# Side-chain swaps in an antibody Fv against a Rhodobacterales antitoxin protein

The target is the antitoxin Xre/MbcA/ParS-like toxin-binding domain-containing protein from Rhodobacterales.

Target sequence, possibly one domain of the protein: MINKPTGGTSRANHERDGSGLTDLCARLVQKYVLDCQKFSAFYTGTATRPVWDRILNEVTGNEELAAEFSMRPQPYFDGQSIVSHCTTQEGIQAVEGFLTQVEYGVYA

Starting heavy chain (HC) and light chain (LC), each numbered sequentially: VH: QVQLVQSGAEVKKPGASVKVSCKAFGYTSDKDRSHWVRQAPGQGLEWVGWIKIGDGATNYAQKFQGRVTMTRDTSISTAYMELSRLRSDDTAVYYCARIGFDPEYGDPNNYWGQGTMVTVSS VL: DIQMTQSPSSVSASVGDRVTIACRASQSNNGKANWYQQRPGKAPQLLISASKALQSGVPSRFSGSGSGTDFTLTINSLQPEDFATYYCQQNDGESKTFGGGTKLEIK

Predicted complex (target, then binder):
Amino acid sequence: MINKPTGGTSRANHERDGSGLTDLCARLVQKYVLDCQKFSAFYTGTATRPVWDRILNEVTGNEELAAEFSMRPQPYFDGQSIVSHCTTQEGIQAVEGFLTQVEYGVYA
Amino acid sequence: QVQLVQSGAEVKKPGASVKVSCKAFGYTSDKDRSHWVRQAPGQGLEWVGWIKIGDGATNYAQKFQGRVTMTRDTSISTAYMELSRLRSDDTAVYYCARIGFDPEYGDPNNYWGQGTMVTVSS
Amino acid sequence: DIQMTQSPSSVSASVGDRVTIACRASQSNNGKANWYQQRPGKAPQLLISASKALQSGVPSRFSGSGSGTDFTLTINSLQPEDFATYYCQQNDGESKTFGGGTKLEIK
């Protein structure tokens, strides 16, 4: 049952004493773990480390903000994060173009 | 918050030069660029160029290369645009703008001066 | 250089109407466009960035869409304060290019 969604029960049935809350918390924890794994791959990747360094040094100046910024859904990428977009070479090039616009004050 | 206040209206003859100032009040950053955009009467917006506040680097639209000079004085938070060899078709309102990106909020900052009317007539 | 063509050049509409403004870029640069609003006698103000993202404080009756070379701005349920000129805009490397503008007038 660990990797299968709880199924079948109608919304009309009351969940007992916080079982719905426990399930929500478990899903939140798993989301954060997956996000950390994606970020770690981005931070340590040979092709993507220069993108991280650029965000930190040229855009945010703050490591915590740089990490949050790189994981944040970006309207420019239709809700995809920089980290997720950088899983392809084409995505890396698109992100570098975006960062150039931000750095040059021409994003908008 | 940033407020941009521009110098007053100018009337010039063809062949003269004009220098418009744009003073910033409030937050400033060395990474900011001051953009200049002009608008002839009844016409659309035309980008002139930008100057980076921190190091004075410039980028001018090709149409204005050789006639425009942008400078800044960081001690008084002021950017300048000078346009030389004026022609009657340089008659326009000239706006300065700070259009930057704020990584904390993800929204572009969008601050414009009030505009400076430059009239070139004989 | 990118050229931005807006249509219509003007539109006359009533309060409560839905209006759509079109913008076409001569090249598919990054597939994004920005929208500016300019009220009479005022400086332009950024309304929408990255084709779709509303600037903080912009009412939800404004929406943007499009990709590639074709972009639209839609205003649902027009209000009196919406009567202004609208410009689309793209960045061309380090430069900016504006569309010719669309004047939205009260009928």

All structures and outcomes here come from computation, and none has been measured in the laboratory.

## The light chain at target Tyr104, Tyr76 and Ala108

The first mutant changes LC glutamate 94 to glycine and is predicted to bind about as well as the starting design. In CDR-L3, LC Glu94 lies against target Tyr104 and hydrogen-bonds to it. Glycine hardly reaches that ring, but LC Lys96 gains a hydrogen bond to the backbone of target Gly105, which may offset the loss. The starting design remains the template, the best design so far and the basis for the next mutant.

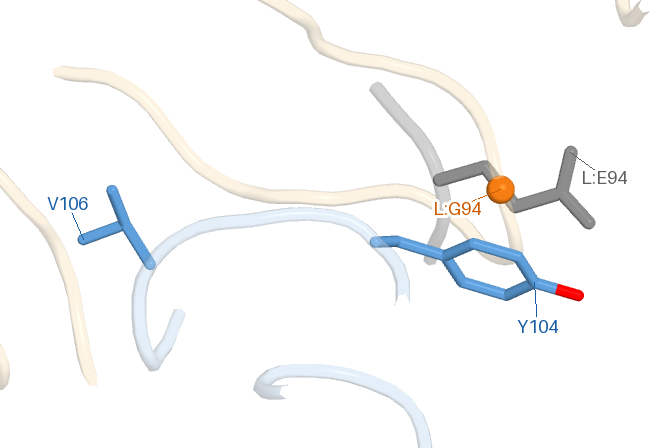
LC glutamate 94 to glycine, with the old side chain in gray, the new residue in orange, and target Tyr104 and Val106 in blue. Dashes in these pictures mark polar contacts in a single prediction; the text counts only contacts that most of the models share.

Swapping HC glycine 106 to glutamate together with LC alanine 50 to arginine is expected to hurt greatly. In the template, HC Gly106 grazes target Arg72, while LC Ala50 in CDR-L2 rests on target Tyr76. The mutant cannot be placed reliably on the target, so its contacts are unknown. Both swaps put a long, charged side chain in place of a tiny one, which suggests crowding, but neither can be blamed individually.

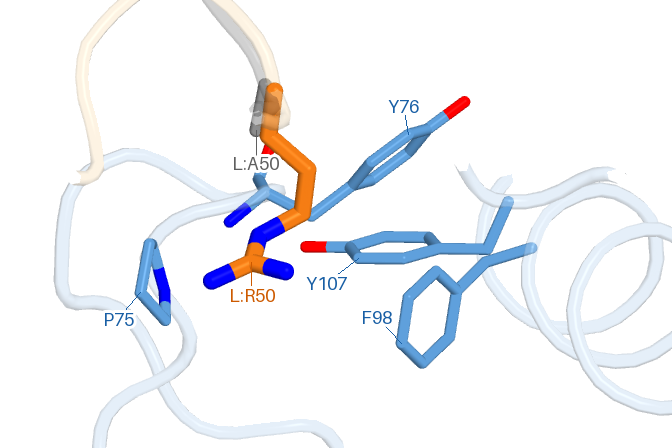
LC alanine 50 to arginine, laid onto the template's pose beside target Pro75, Tyr76, Phe98 and Tyr107.

With LC glutamine 89 changed to aspartate, the Fv is predicted to bind better, and this mutant becomes the template. The CDR-L3 residue only brushes target Ala108, both before and after. The visible changes lie elsewhere: LC Asn30 leaves target Tyr76 to hydrogen-bond with target Gln101, and LC Glu94 loses its hydrogen bond to target Tyr104. The shorter, acidic side chain may let nearby loops settle differently, though its own contacts do not explain the gain.

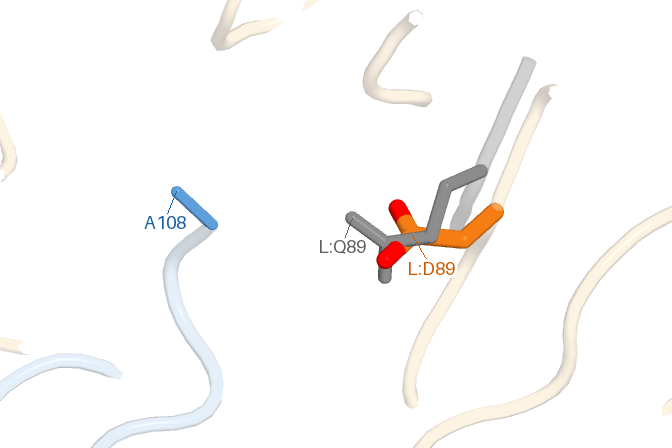
LC glutamine 89 to aspartate, near target Ala108.

## CDR-H3 around target Phe69 and Arg72

Changing HC proline 103 to phenylalanine is expected to make little difference, so the template keeps proline. Either residue nestles against target Val59, Thr60, Leu65 and Phe69, and either uses its backbone to hydrogen-bond with target Arg72. This largely nonpolar, helical patch seems to accept both rings, and the larger one finds no new partner.

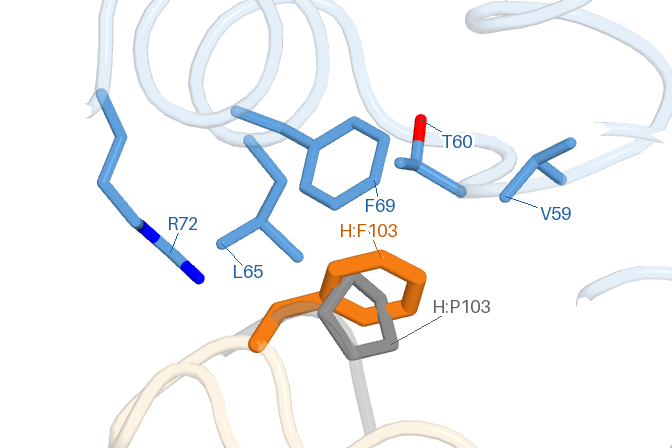
HC proline 103 to phenylalanine, among target Val59, Thr60, Leu65, Phe69 and Arg72.

A mutant carrying HC tyrosine 105 to tryptophan is predicted to bind much like the template and is not carried forward. Both aromatic residues make only glancing contact with target Arg72. At the edge of the interface, a larger ring probably has little extra surface to bury.

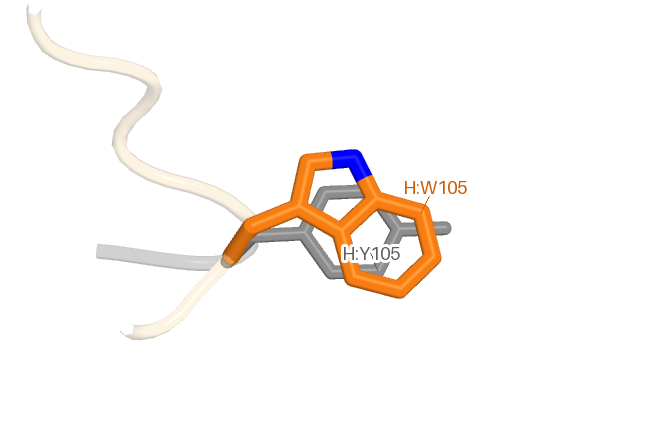
HC tyrosine 105 to tryptophan, with no target residue close enough to be drawn.

## The light chain along the target's Tyr76 loop and C-terminal region

Swapping LC lysine 32 to proline gives a mutant predicted to bind far worse. In CDR-L1, LC Lys32 lies along target Tyr76 and hydrogen-bonds to its backbone. Proline cannot donate that bond. It touches target Tyr76, Phe98 and Gln101, with a hydrogen bond from its own backbone to the glutamine, and the Fv shifts on the target.

CDR-L2 gains contacts with target Pro75 and Tyr76, but HC His35 loses its bond to target Gly105, HC Ile99 leaves target Ala108, and HC Pro103 leaves target Val59. New local contacts apparently cannot make up for the lost bond and the wider disturbance.

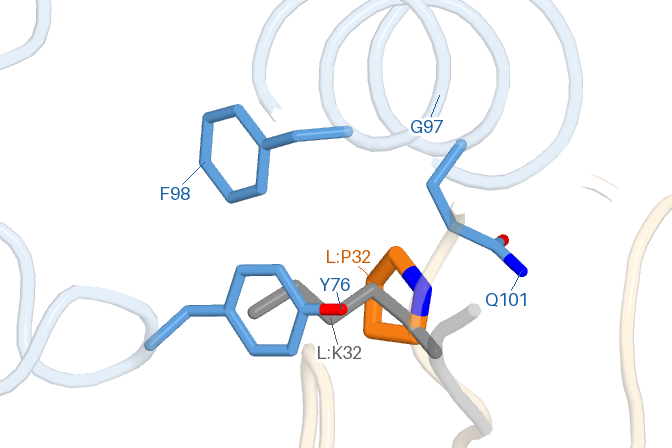
LC lysine 32 to proline, with the old binder laid onto the new pose near target Tyr76, Gly97, Phe98 and Gln101.

Together, LC asparagine 34 to methionine and LC glycine 93 to methionine are expected to hurt. LC Asn34 hydrogen-bonds to the backbone of target Tyr107 and touches target Ala108, whereas methionine contacts both without the bond. LC Met93 reaches target Gly97 and Thr100, on a surface that glycine only skims, and LC Lys96 gains a bond to the backbone of target Val106. The cost could come from the lost polar partner or from the added bulk, and this pair does not separate them.

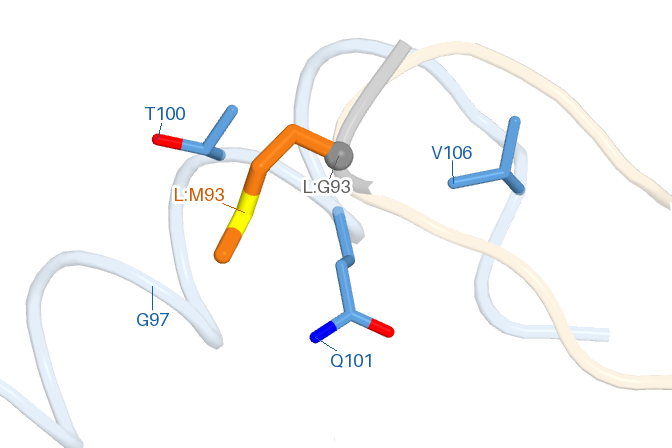
LC glycine 93 to methionine, beside target Gly97, Thr100, Gln101 and Val106.

The swap of LC lysine 96 to leucine is expected to hurt badly. Leucine preserves this CDR-L3 position's contact with target Val106 but cannot hydrogen-bond to the backbone of target Ala108. LC Asn34 and LC Tyr36 also lose their bonds to the target's tail, and HC Pro103 slips off target Leu65. Since Ala108 ends the target sequence shown, a positive amine may suit this spot especially well.

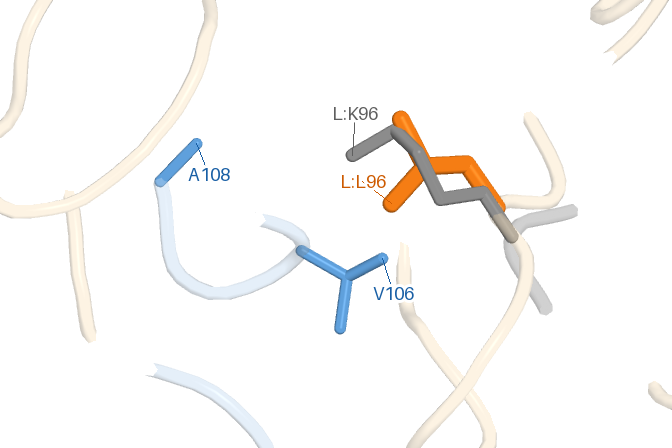
LC lysine 96 to leucine, with target Val106 and Ala108.

When the framework residue LC serine 49 changes to methionine, the Fv is predicted to bind far worse. Serine sits just within reach of target Tyr107, and the mutant yields no dependable model of the complex. One plausible reading is that the space beside the target's tail is too tight for methionine. The template still differs from the start only by LC Asp89.

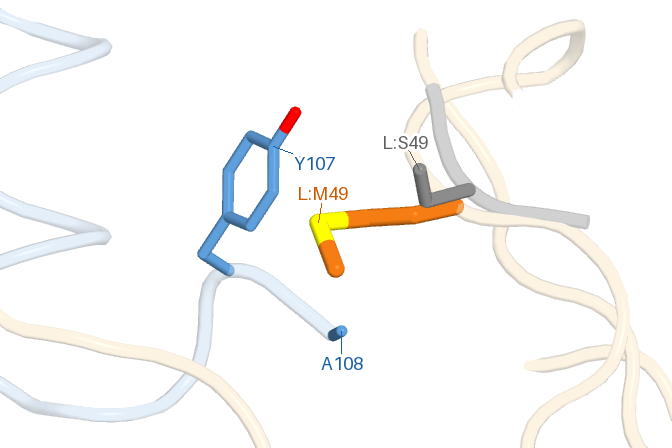
LC serine 49 to methionine, laid onto the template's pose next to target Tyr107 and Ala108.

## Both chains against the target's helices

A mutant with HC proline 103 changed to serine is predicted to bind worse. The backbone bond to target Arg72 survives, but the packing against target Val59, Thr60, Leu65 and Phe69 disappears. HC Ile99 and LC Asn34 also lose contacts with the target's tail, while LC Ala53 gains one with target Pro75 and LC Lys96 bonds to the backbone of target Val106. Because phenylalanine is tolerated here, the likely problem is that small, polar serine leaves the nonpolar patch uncovered.

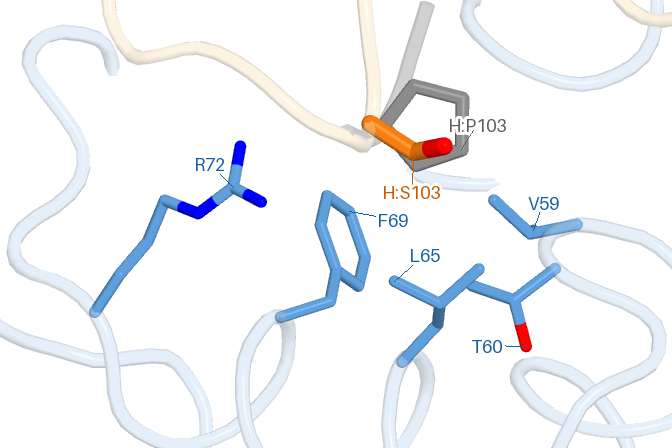
HC proline 103 to serine, facing target Val59, Thr60, Leu65, Phe69 and Arg72.

Changing LC asparagine 91 to lysine is expected to hurt severely. In the template, this CDR-L3 asparagine fits against target Gln101 and Val106, hydrogen-bonding to the former and to the backbone of the latter. The mutant's placement is too uncertain to read contacts from. A short amide can both donate and accept hydrogen bonds, and the longer, charged lysine probably cannot reproduce that fit.

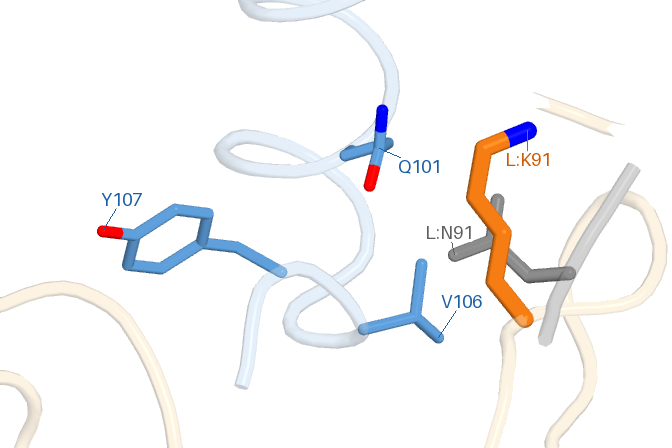
LC asparagine 91 to lysine, with target Gln101, Val106 and Tyr107.

The next mutant pairs HC arginine 33 to phenylalanine with LC lysine 32 to proline, and it is predicted to bind worse. In CDR-H1, HC Arg33 bonds to the backbone of target Glu103 and leans on target Tyr104. Phenylalanine covers target Glu103, Tyr104 and Gly105 but forms no such bond. LC Pro32 likewise touches target Tyr76 without bonding to it. Elsewhere, LC Asn30 loses its bond to target Gln101, and LC Tyr36 and LC Leu46 let go of target Ala108.

The setback is smaller than with LC Pro32 alone, so phenylalanine may soften it. Its effect without the proline is untested, and neither swap is kept.

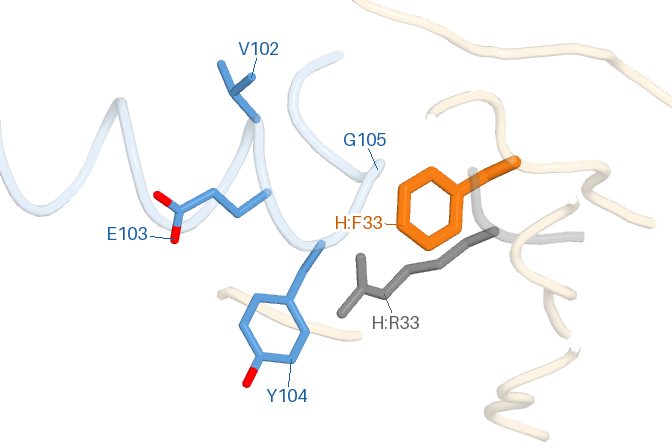
HC arginine 33 to phenylalanine, alongside target Val102, Glu103, Tyr104 and Gly105.

Swapping LC glutamate 94 to arginine is expected to help, and it joins LC Asp89 in the template. Before the swap, the glutamate touches target Tyr104 without a hydrogen bond. Arginine both touches and bonds to it, and LC Ala53 gains contact with target Pro75. The bond may not be the whole explanation, since glycine removes a similar one from the starting design at no clear cost. Arginine's reach and flat, positive end may also suit a tyrosine that adjoins the acidic target Glu103.

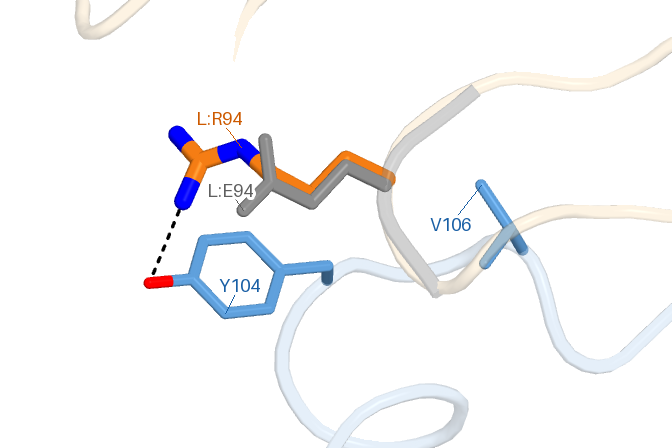
LC glutamate 94 to arginine, next to target Tyr104 and Val106.

With LC lysine 32 to valine and LC glycine 93 to lysine combined, the Fv is predicted to bind far worse. No trustworthy arrangement of the complex emerges. Valine's side chain cannot replace the bond from LC Lys32 to the backbone of target Tyr76, and LC Lys93 adds bulk where glycine lightly meets target Thr100, Gln101, Tyr104 and Val106. Either swap, or both, could be responsible.

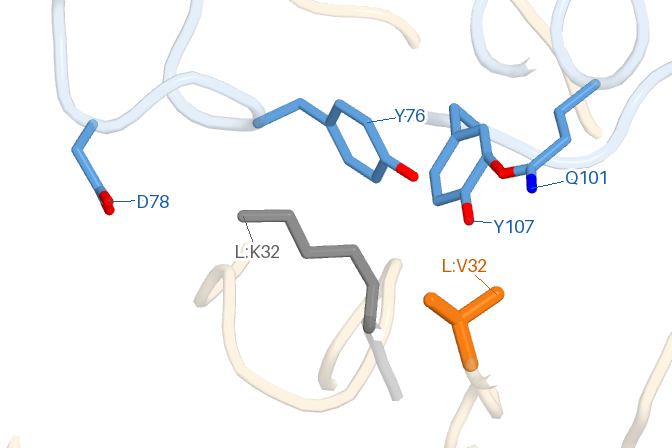
LC lysine 32 to valine, with target Tyr76, Asp78, Gln101 and Tyr107.

Pairing LC lysine 52 to arginine with LC glycine 93 to threonine is expected to hurt a great deal. Arginine keeps the salt bridge from CDR-L2 to target Asp78, and threonine presses on target Thr100. LC Asn30 and LC Asn91 both lose their hydrogen bonds to target Gln101, although LC Asn91 gains one to the backbone of target Tyr107. Every mutant that enlarges LC Gly93 fares worse, which suggests limited room, but each also carries a second swap.

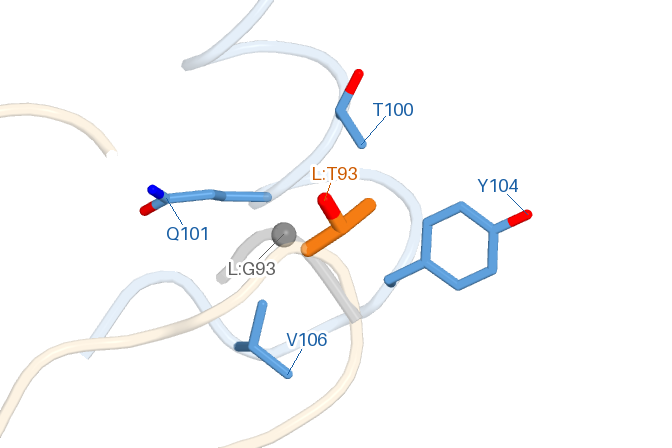
LC glycine 93 to threonine, near target Thr100, Gln101, Tyr104 and Val106.

A mutant combining HC proline 103 to isoleucine with HC tyrosine 105 to threonine is predicted to bind better and becomes the template. HC Ile103 retains the packing against target Val59, Leu65 and Phe69 and the backbone bond to target Arg72, but no longer meets target Thr60. HC Thr105 scarcely contacts target Arg72, just like the tyrosine, and LC Ala53 parts from target Pro75. A branched aliphatic side chain may fit the patch more snugly, yet the contacts show no clear gain, and the credit belongs to the pair.

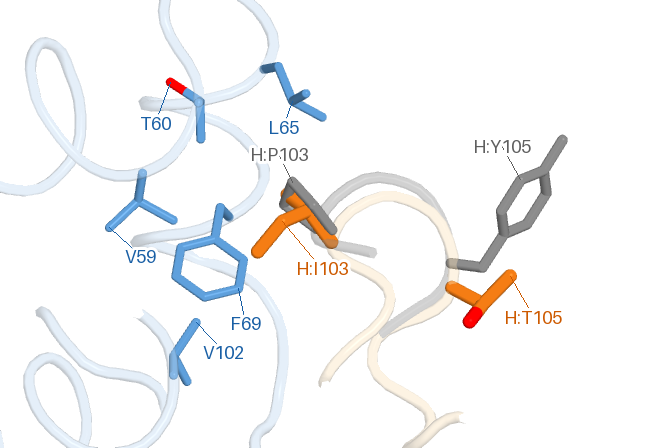
HC proline 103 to isoleucine and HC tyrosine 105 to threonine, with target Val59, Thr60, Leu65, Phe69 and Val102.

## The whole interface

The best design in the series carries LC Asp89, LC Arg94, HC Ile103 and HC Thr105. It is predicted to bind far better than the starting design, and its interface is modelled with confidence.

Its sequence is: VH: QVQLVQSGAEVKKPGASVKVSCKAFGYTSDKDRSHWVRQAPGQGLEWVGWIKIGDGATNYAQKFQGRVTMTRDTSISTAYMELSRLRSDDTAVYYCARIGFDIETGDPNNYWGQGTMVTVSS VL: DIQMTQSPSSVSASVGDRVTIACRASQSNNGKANWYQQRPGKAPQLLISASKALQSGVPSRFSGSGSGTDFTLTINSLQPEDFATYYCDQNDGRSKTFGGGTKLEIK

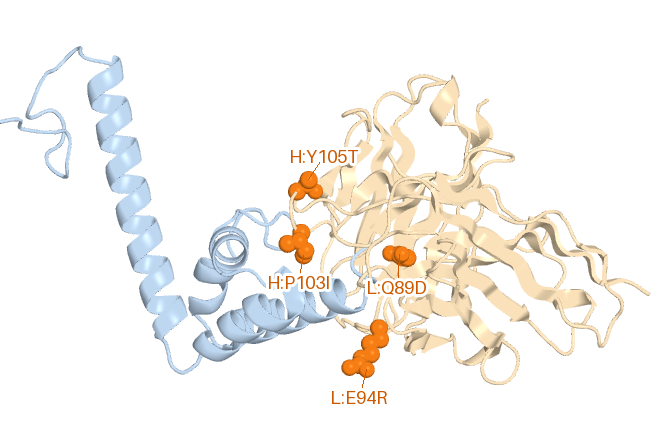
The whole final complex, with the target in pale blue, the binder in pale orange, and the side chains that differ from the start as orange spheres.

The predictions favor nonpolar CDR-H3 side chains over the target's helical patch. HC Phe101 covers target Phe69, Phe98, Val102 and Tyr107, while HC 103 covers target Val59, Leu65 and Phe69. Proline and phenylalanine both serve at HC 103, isoleucine paired with HC Thr105 does best, and serine is disfavored.

Along the target's tail, they favor side chains that donate hydrogen bonds to its backbone. HC Arg33, HC His35, LC Asn34, LC Tyr36, LC Asn91 and LC Lys96 fill this role, with single swaps supporting the last two. Target Tyr104 sits against HC Arg33, HC Trp50 and LC 94, where arginine is preferred. At the neighboring target loop, LC Lys32 bonds to target Tyr76 and LC Lys52 pairs with target Asp78. Aspartate is favored over glutamine at LC 89, apparently for indirect reasons.

The predictions argue against trading the lysines at LC 32 and LC 96 for nonpolar residues, or LC Asn91 for a long, charged one. They also favor keeping LC Ser49 small and, on the weaker evidence of paired swaps, LC Ala50, LC Gly93 and HC Gly106.